Our target was a carrier domain-containing protein from Nitrospirota.

Target sequence: MLLKKQAKEKIWVRRFIMYSIEIISSEICDFLRTNVLAEGVSFDENTPLSLLGIDSFSIIEMLLFIERRFNIIVPESELTPDNLKSVAALARCIQINVPGG

Starting binder: SEIRQLENKLERAERYFDEIDEKIEKAEEMEEDPDASEEVRRRRRHYERLRAKLEELRGDASERLERLKRRAERGEDD

Modelled complex:
């Protein structure tokens, strides 16, 4: 019992490391730059994703990256046009869904 | 071009299917533990829904790619 509690607390502390919106945004932008978008495309976290040619396929790509990188699942109900407007909007949605956040 | 973009997306999709299937398998293994949390079951269901959506998008993209290739062969967009 005590050993399980101590292990649980250590896991909790590591999972409680908060990701800032800036860090989440930066990592998503890097992912898009490297894996989804053509080389040399200029954008930032506030650029409307619609201007980048981001579609349902690309959204799934981003979700898989987010789930792998941050170990969270964004509920389908949160995948609204407002939340998917830009990387920054998505990062806010992700931050809310991080456990202990 | 849209043809190249769709081809690249379909190629990436095969890797995503492999990734999703691995996550589902891992979650199923974790659910065999009687102490498995509801979060693990929620994660499995999420990946199963994501897989179904990706299957739908792959089908739509494949159909669109074939249509565009036929138009290009007829010279309509070249």
């Amino acid at each position: 019992m005590l050993l399980k509690k101590q292990a649980k607390e250590k896991i909790w502390v590591r999972r409680f490391i908060m990701y800032s919106i800036e860090i989440i945004s930066s990592e998503i932008c890097d992912f898009l730059r490297t894996n989804v978008l053509a080389e040399g495309v200029s954008f930032d976290e506030n650029t409307p994703l619609s201007l980048l040619g981001i579609d349902s396929f690309s959204i799934i790509e981003m979700l898989l990256f987010i789930e792998r990188r941050f170990n969270i699942i964004v509920p389908e109900s949160e995948l609204t046009p407002d939340n998917l407007k830009s990387v920054a909007a998505l990062a806010r949605c992700i931050q809310i869904n991080v456990p202990g956040g | 071009s849209e043809i190249r973009q769709l081809e690249n997306k379909l190629e990436r999709a095969e890797r995503y299917f492999d990734e999703i299937d691995e996550k589902i398998e891992k979650a199923e293994e974790m659910e065999e533990d009687p102490d498995a949390s509801e979060e693990v079951r929620r994660r499995r269901r999420h990946y199963e829904r994501l897989r179904a959506k990706l299957e739908e998008l792959r089908g739509d993209a494949s159909e669109r790619l074939e249509r565009l290739k036929r138009r290009a062969e007829r010279g309509e967009d070249d």

All structures and changes in binding here were computed predictions, not laboratory measurements.

## Step 1: Y47W

The model said Y47W left the interface intact, so the starting design remained the baseline. On the binder's second helix, tyrosine had hydrogen-bonded to target E67, whereas tryptophan lay against E67 and I73. Binder H46 also lost its bond to E67, but binder K23 gained a salt bridge there, perhaps compensating.

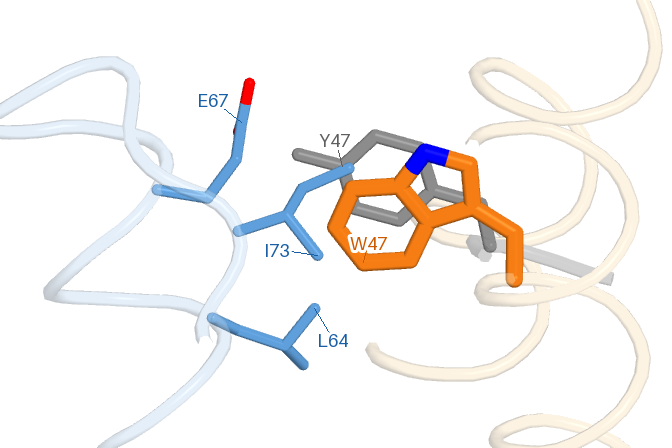
Y47W beside target L64, E67 and I73, with the old side chain gray, the new one orange and target residues blue. Dashes in these pictures mark polar contacts in a single prediction; the description keeps to bonds found in a majority of the models.

## Step 2: H46L

Following H46L, predicted binding was worse than the baseline's. Histidine had touched target I73 and hydrogen-bonded to E67, while leucine kept only I73. That bond had just been lost harmlessly, so histidine's shape may also have mattered.

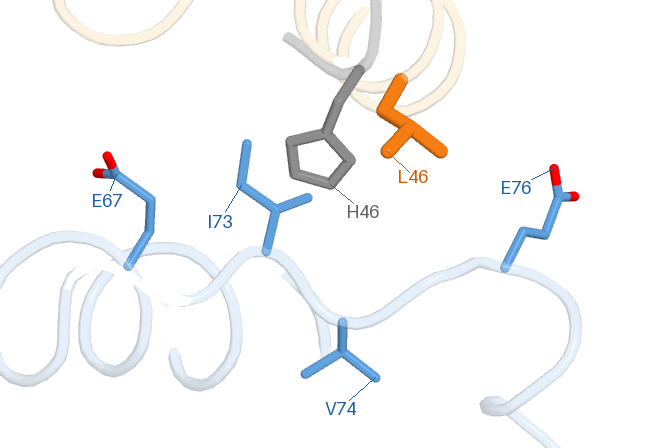
H46L near target E67 and I73.

## Step 3: Y47K+L54Y

With Y47K+L54Y, the modelled interaction was severely undermined. Binder Y47 had engaged target E67, and binder L54 had rested on target F57. The variant could not be placed reliably, so I could neither read its contacts nor blame one substitution.

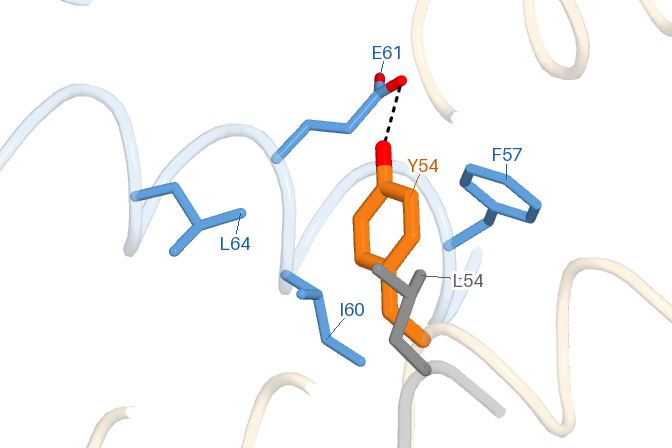
L54Y near target F57, I60 and L64.

## Step 4: R12Q

The model indicated that R12Q weakened the interface. On the first helix, arginine had formed a salt bridge with target E61, which neutral glutamine only grazed. The charge pairing probably mattered.

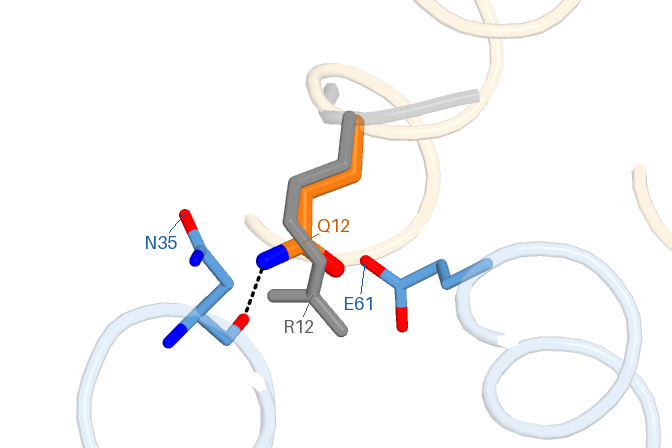
R12Q near target N35 and E61.

## Step 5: E39W+Y47R

After E39W+Y47R, the target was predicted to be bound far worse. Binder position 39 went from no stable contact to brushing target R14, and arginine at 47 replaced tyrosine's hydrogen bond and packing with a salt bridge to target E67. Complementary charge was not enough, though either substitution could have caused the drop.

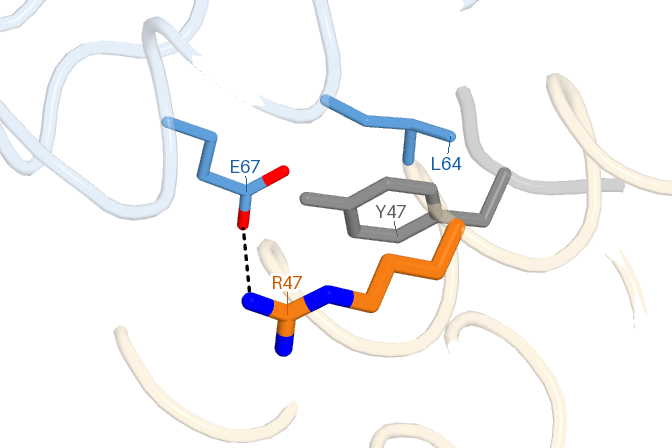
Y47R beside target L64 and E67.

## Step 6: D18E+L50A

D18E+L50A badly undermined the computed interaction. Binder position 18 had no lasting contact before or after, while shortening L50 removed its packing against target I60. I suspected that lost hydrophobic contact, although the pair was never separated.

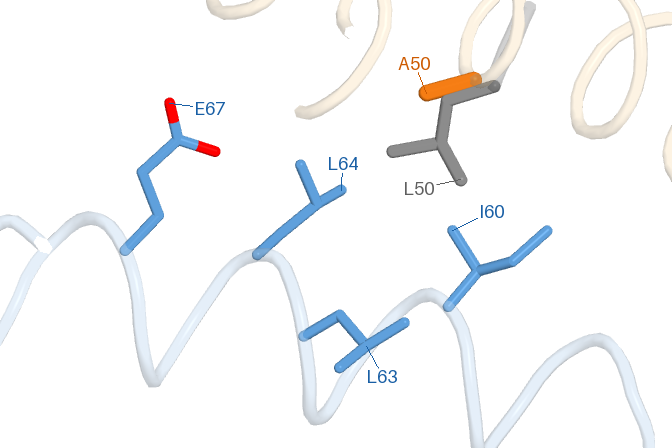
L50A near target I60, L63 and L64.

## Step 7: R43Y

According to the model, R43Y strengthened the interface, and it became the baseline. Arginine had leaned on target I73, whereas tyrosine reached both I73 and W12, plausibly because a ring suited those hydrophobic neighbours. Binder V40 also met target W12, and binder M30 and D33 reached target K8.

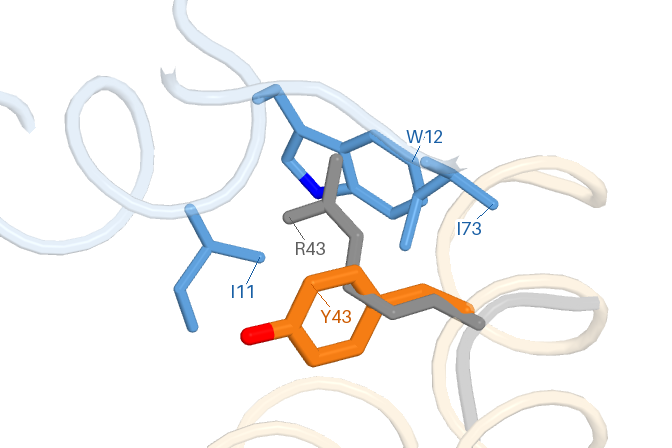
R43Y near target I11, W12 and I73, with the old binder overlaid on the new pose.

## Step 8: H46Y

Following H46Y, we had worse predicted binding than with the new baseline. Like leucine, tyrosine retained target I73 but gave up E67. An aromatic ring alone apparently could not stand in for histidine.

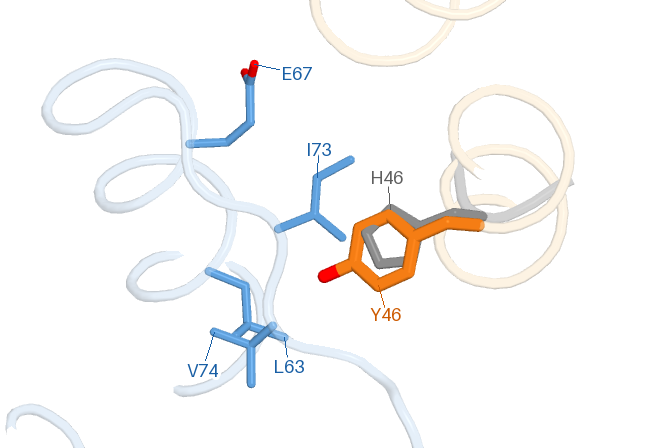
H46Y near target L63, E67 and I73.

## Step 9: Y47H

With Y47H, the modelled interaction was essentially undisturbed, and the baseline stayed. Histidine kept tyrosine's hydrogen bond to target E67 but lost the contact with I73. Binder H46 let go of E67 as binder K23 took it up, which may have balanced out.

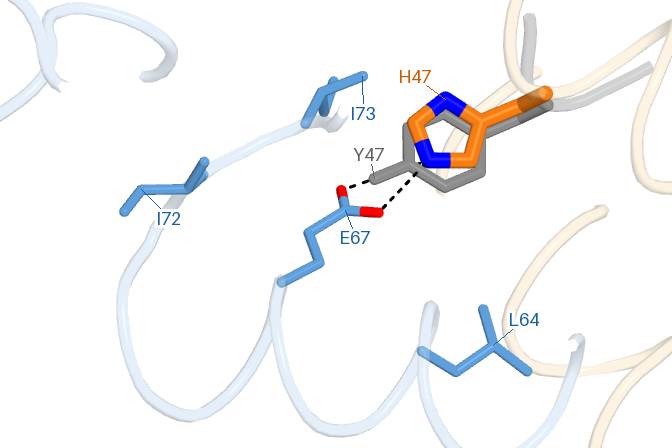
Y47H beside target E67 and I73.

## Step 10: E19V

The model said E19V greatly weakened the interface. Glutamate on the first helix had formed a salt bridge with target R68, while short, uncharged valine found no steady partner. That suggested an important charge pair.

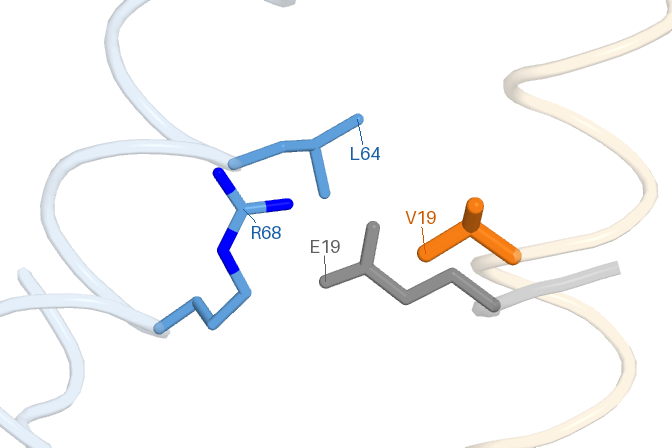
E19V near target L64 and R68.

## Step 11: L50W

After L50W, the target was expected to be bound far worse. In this baseline, leucine only skimmed target L64 and E67, whereas tryptophan pressed against I60, L63 and L79. Added contact did not help, perhaps because the bulky ring disturbed the fit; binder V40 also left target W12.

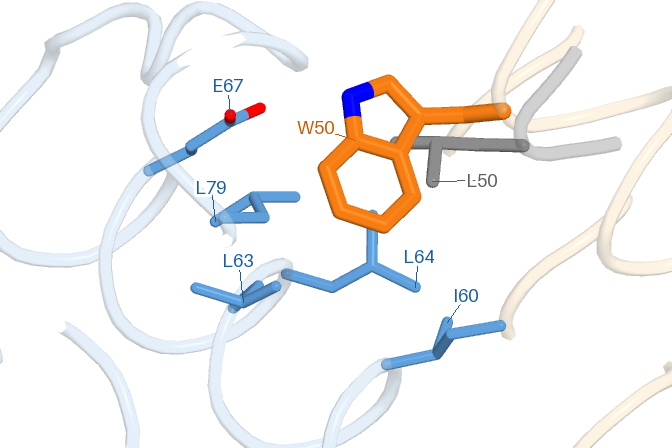
L50W among target I60, L63, L64 and L79.

## Step 12: H46N

Due to H46N, the predicted interaction was severely undermined. Asparagine lost histidine's hold on target E67 and only brushed I73, P75 and E76, while the binder's contacts with target K8 vanished. Polarity alone seemed insufficient here.

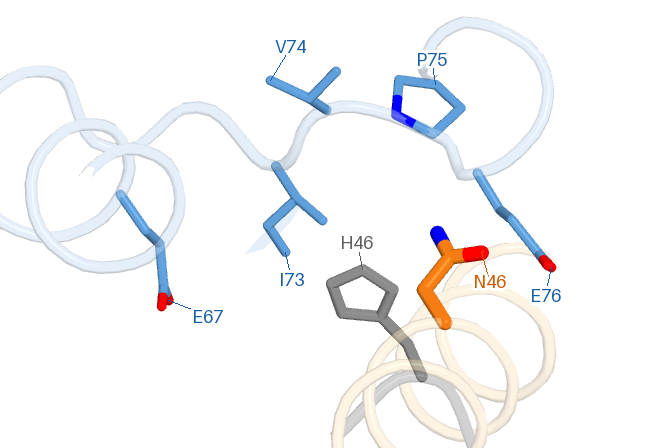
H46N near target E67, I73, P75 and E76.

## Step 13: R49Y

In the model, R49Y left the interface about as strong, and it was not kept. Arginine's salt bridge to target E76 became tyrosine packing against it. The binder also lost its contacts with target K8 and V40's contact with target W12, suggesting that these were dispensable.

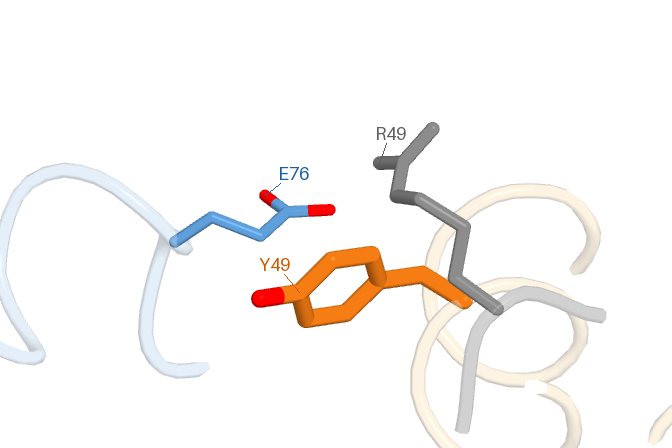
R49Y beside target E76.

## Step 14: A27S+H46E

Following A27S+H46E, predicted binding fell far below the baseline's. Binder position 27 made no stable contact either way. Glutamate at 46 lost target E67, touched I73 and P75, and hydrogen-bonded to the backbone of E76, close to its negative side chain. The pose shifted, and repulsion was a plausible cause, though H46E was not tested alone.

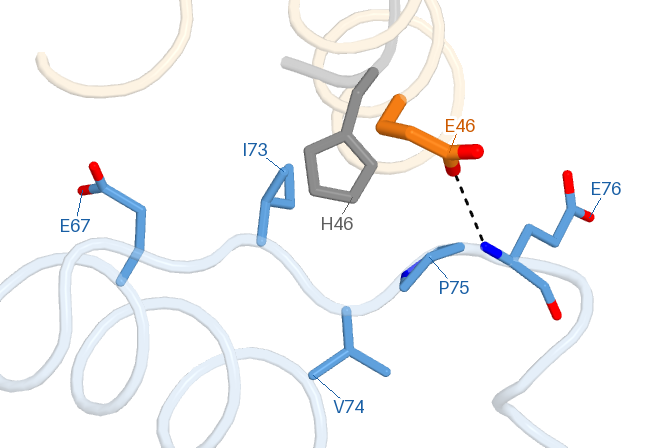
H46E near target E67, I73, P75 and E76.

## Step 15: E19P

With E19P, the computed interaction was sharply undermined. As with valine, the salt bridge to target R68 disappeared, the likely common cause. Proline, lacking a backbone hydrogen-bond donor, may also have strained the helix.

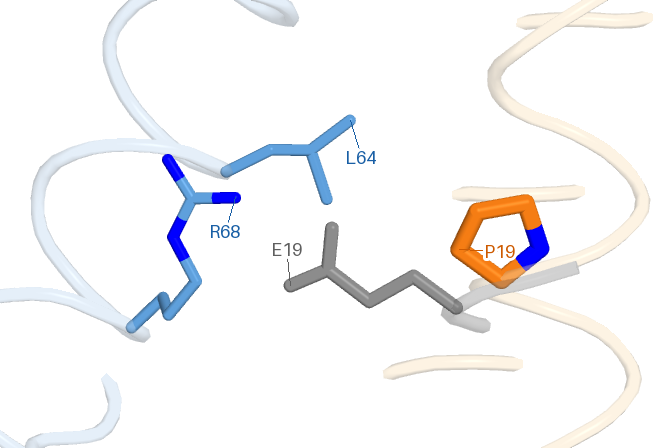
E19P near target L64 and R68.

## Step 16: Y47H+L57A

The model said Y47H+L57A strengthened the interface, and both substitutions entered the baseline. Histidine again preserved the hydrogen bond to target E67. Binder L57 had touched target S56, F57 and I60, whereas alanine touched only F57. Meanwhile, binder L50 settled against target I60 and L64, and binder K23 paired with target E67.

Since Y47H alone had made little difference, I inferred that L57A helped, alone or together with it, perhaps by letting the helix seat better.

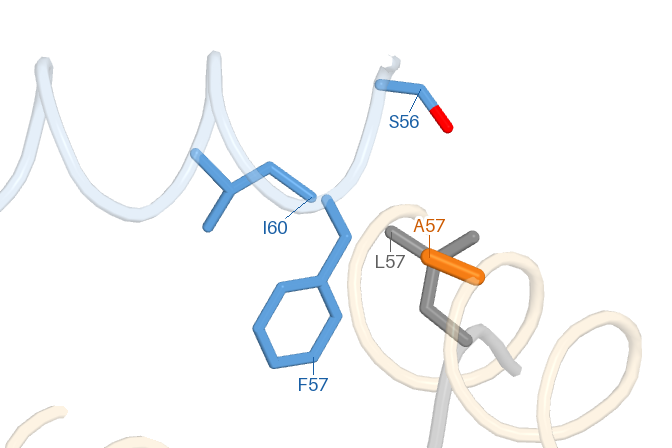
L57A beside target S56, F57 and I60.

## Step 17: K9V+Y16F

After K9V+Y16F, the target was predicted to be bound far worse. Both first-helix positions still touched target F57, but valine lost lysine's salt bridge to D55, and phenylalanine lost tyrosine's hydrogen bond to E61 and its packing on L64. Either loss could have been responsible.

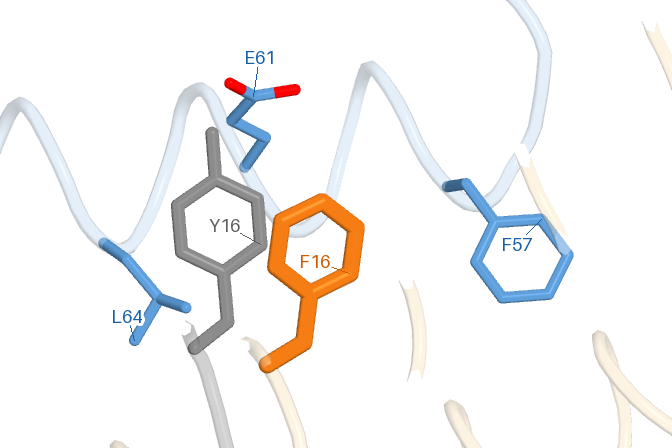
Y16F near target F57, E61 and L64.

## Step 18: K26R+R74L

K26R+R74L left the modelled interaction much as it was, and the baseline stood. Neither binder position made steady contact with the target before or after, which probably explained the indifference.

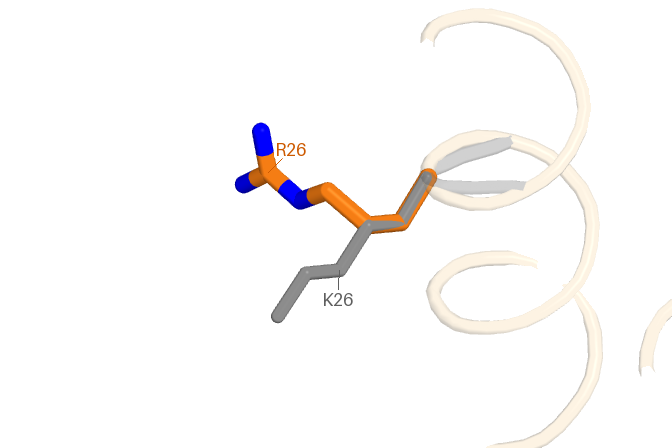
K26R with the old binder overlaid on the new pose, and no target residue close enough to draw.

## What the predictions favored

The best design overall carried R43Y+Y47H+L57A. Its predicted interface was confident and far better than the starting one.

Final binder: SEIRQLENKLERAERYFDEIDEKIEKAEEMEEDPDASEEVRRYRRHHERLRAKLEEARGDASERLERLKRRAERGEDD

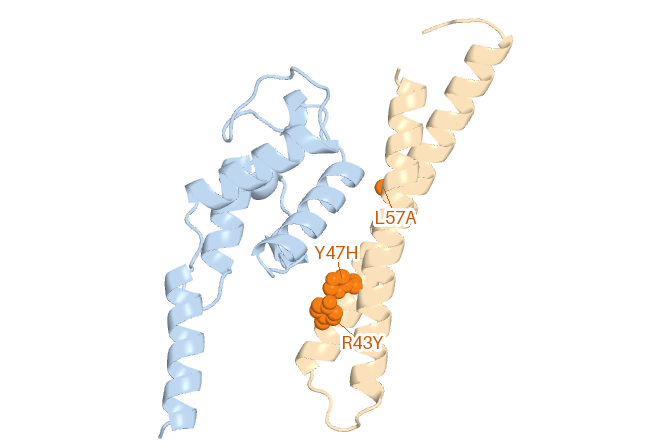
The whole final complex, with the target pale blue, the binder pale orange and side chains that differ from the start as orange spheres.

So what did this target want? The predictions favored a hydrophobic centre, with binder A13, Y16, I20, L50, L54 and A57 covering target F57, I60 and L64. Fit seemed to count more than bulk, with leucine preferred at 50 and alanine at 57 alongside H47.

Around that centre, they favored matched charges, most clearly binder R12 against target E61 and binder E19 against target R68. Binder K9's salt bridge to target D55 and Y16's hydrogen bond to target E61 looked worth keeping, though they were only tested together. Further along, the model preferred tyrosine at 43 and histidine at 46 against target I73, with H47 and K23 facing target E67. Every variant replacing H46 fared worse, although its own bond to E67 was absent from the best design.

The predictions argued against removing the charge at 12 or 19, replacing H46, or putting tryptophan at 50. More tentatively, since these came in pairs, they also disfavored alanine at 50 and a long, positively charged side chain at 47.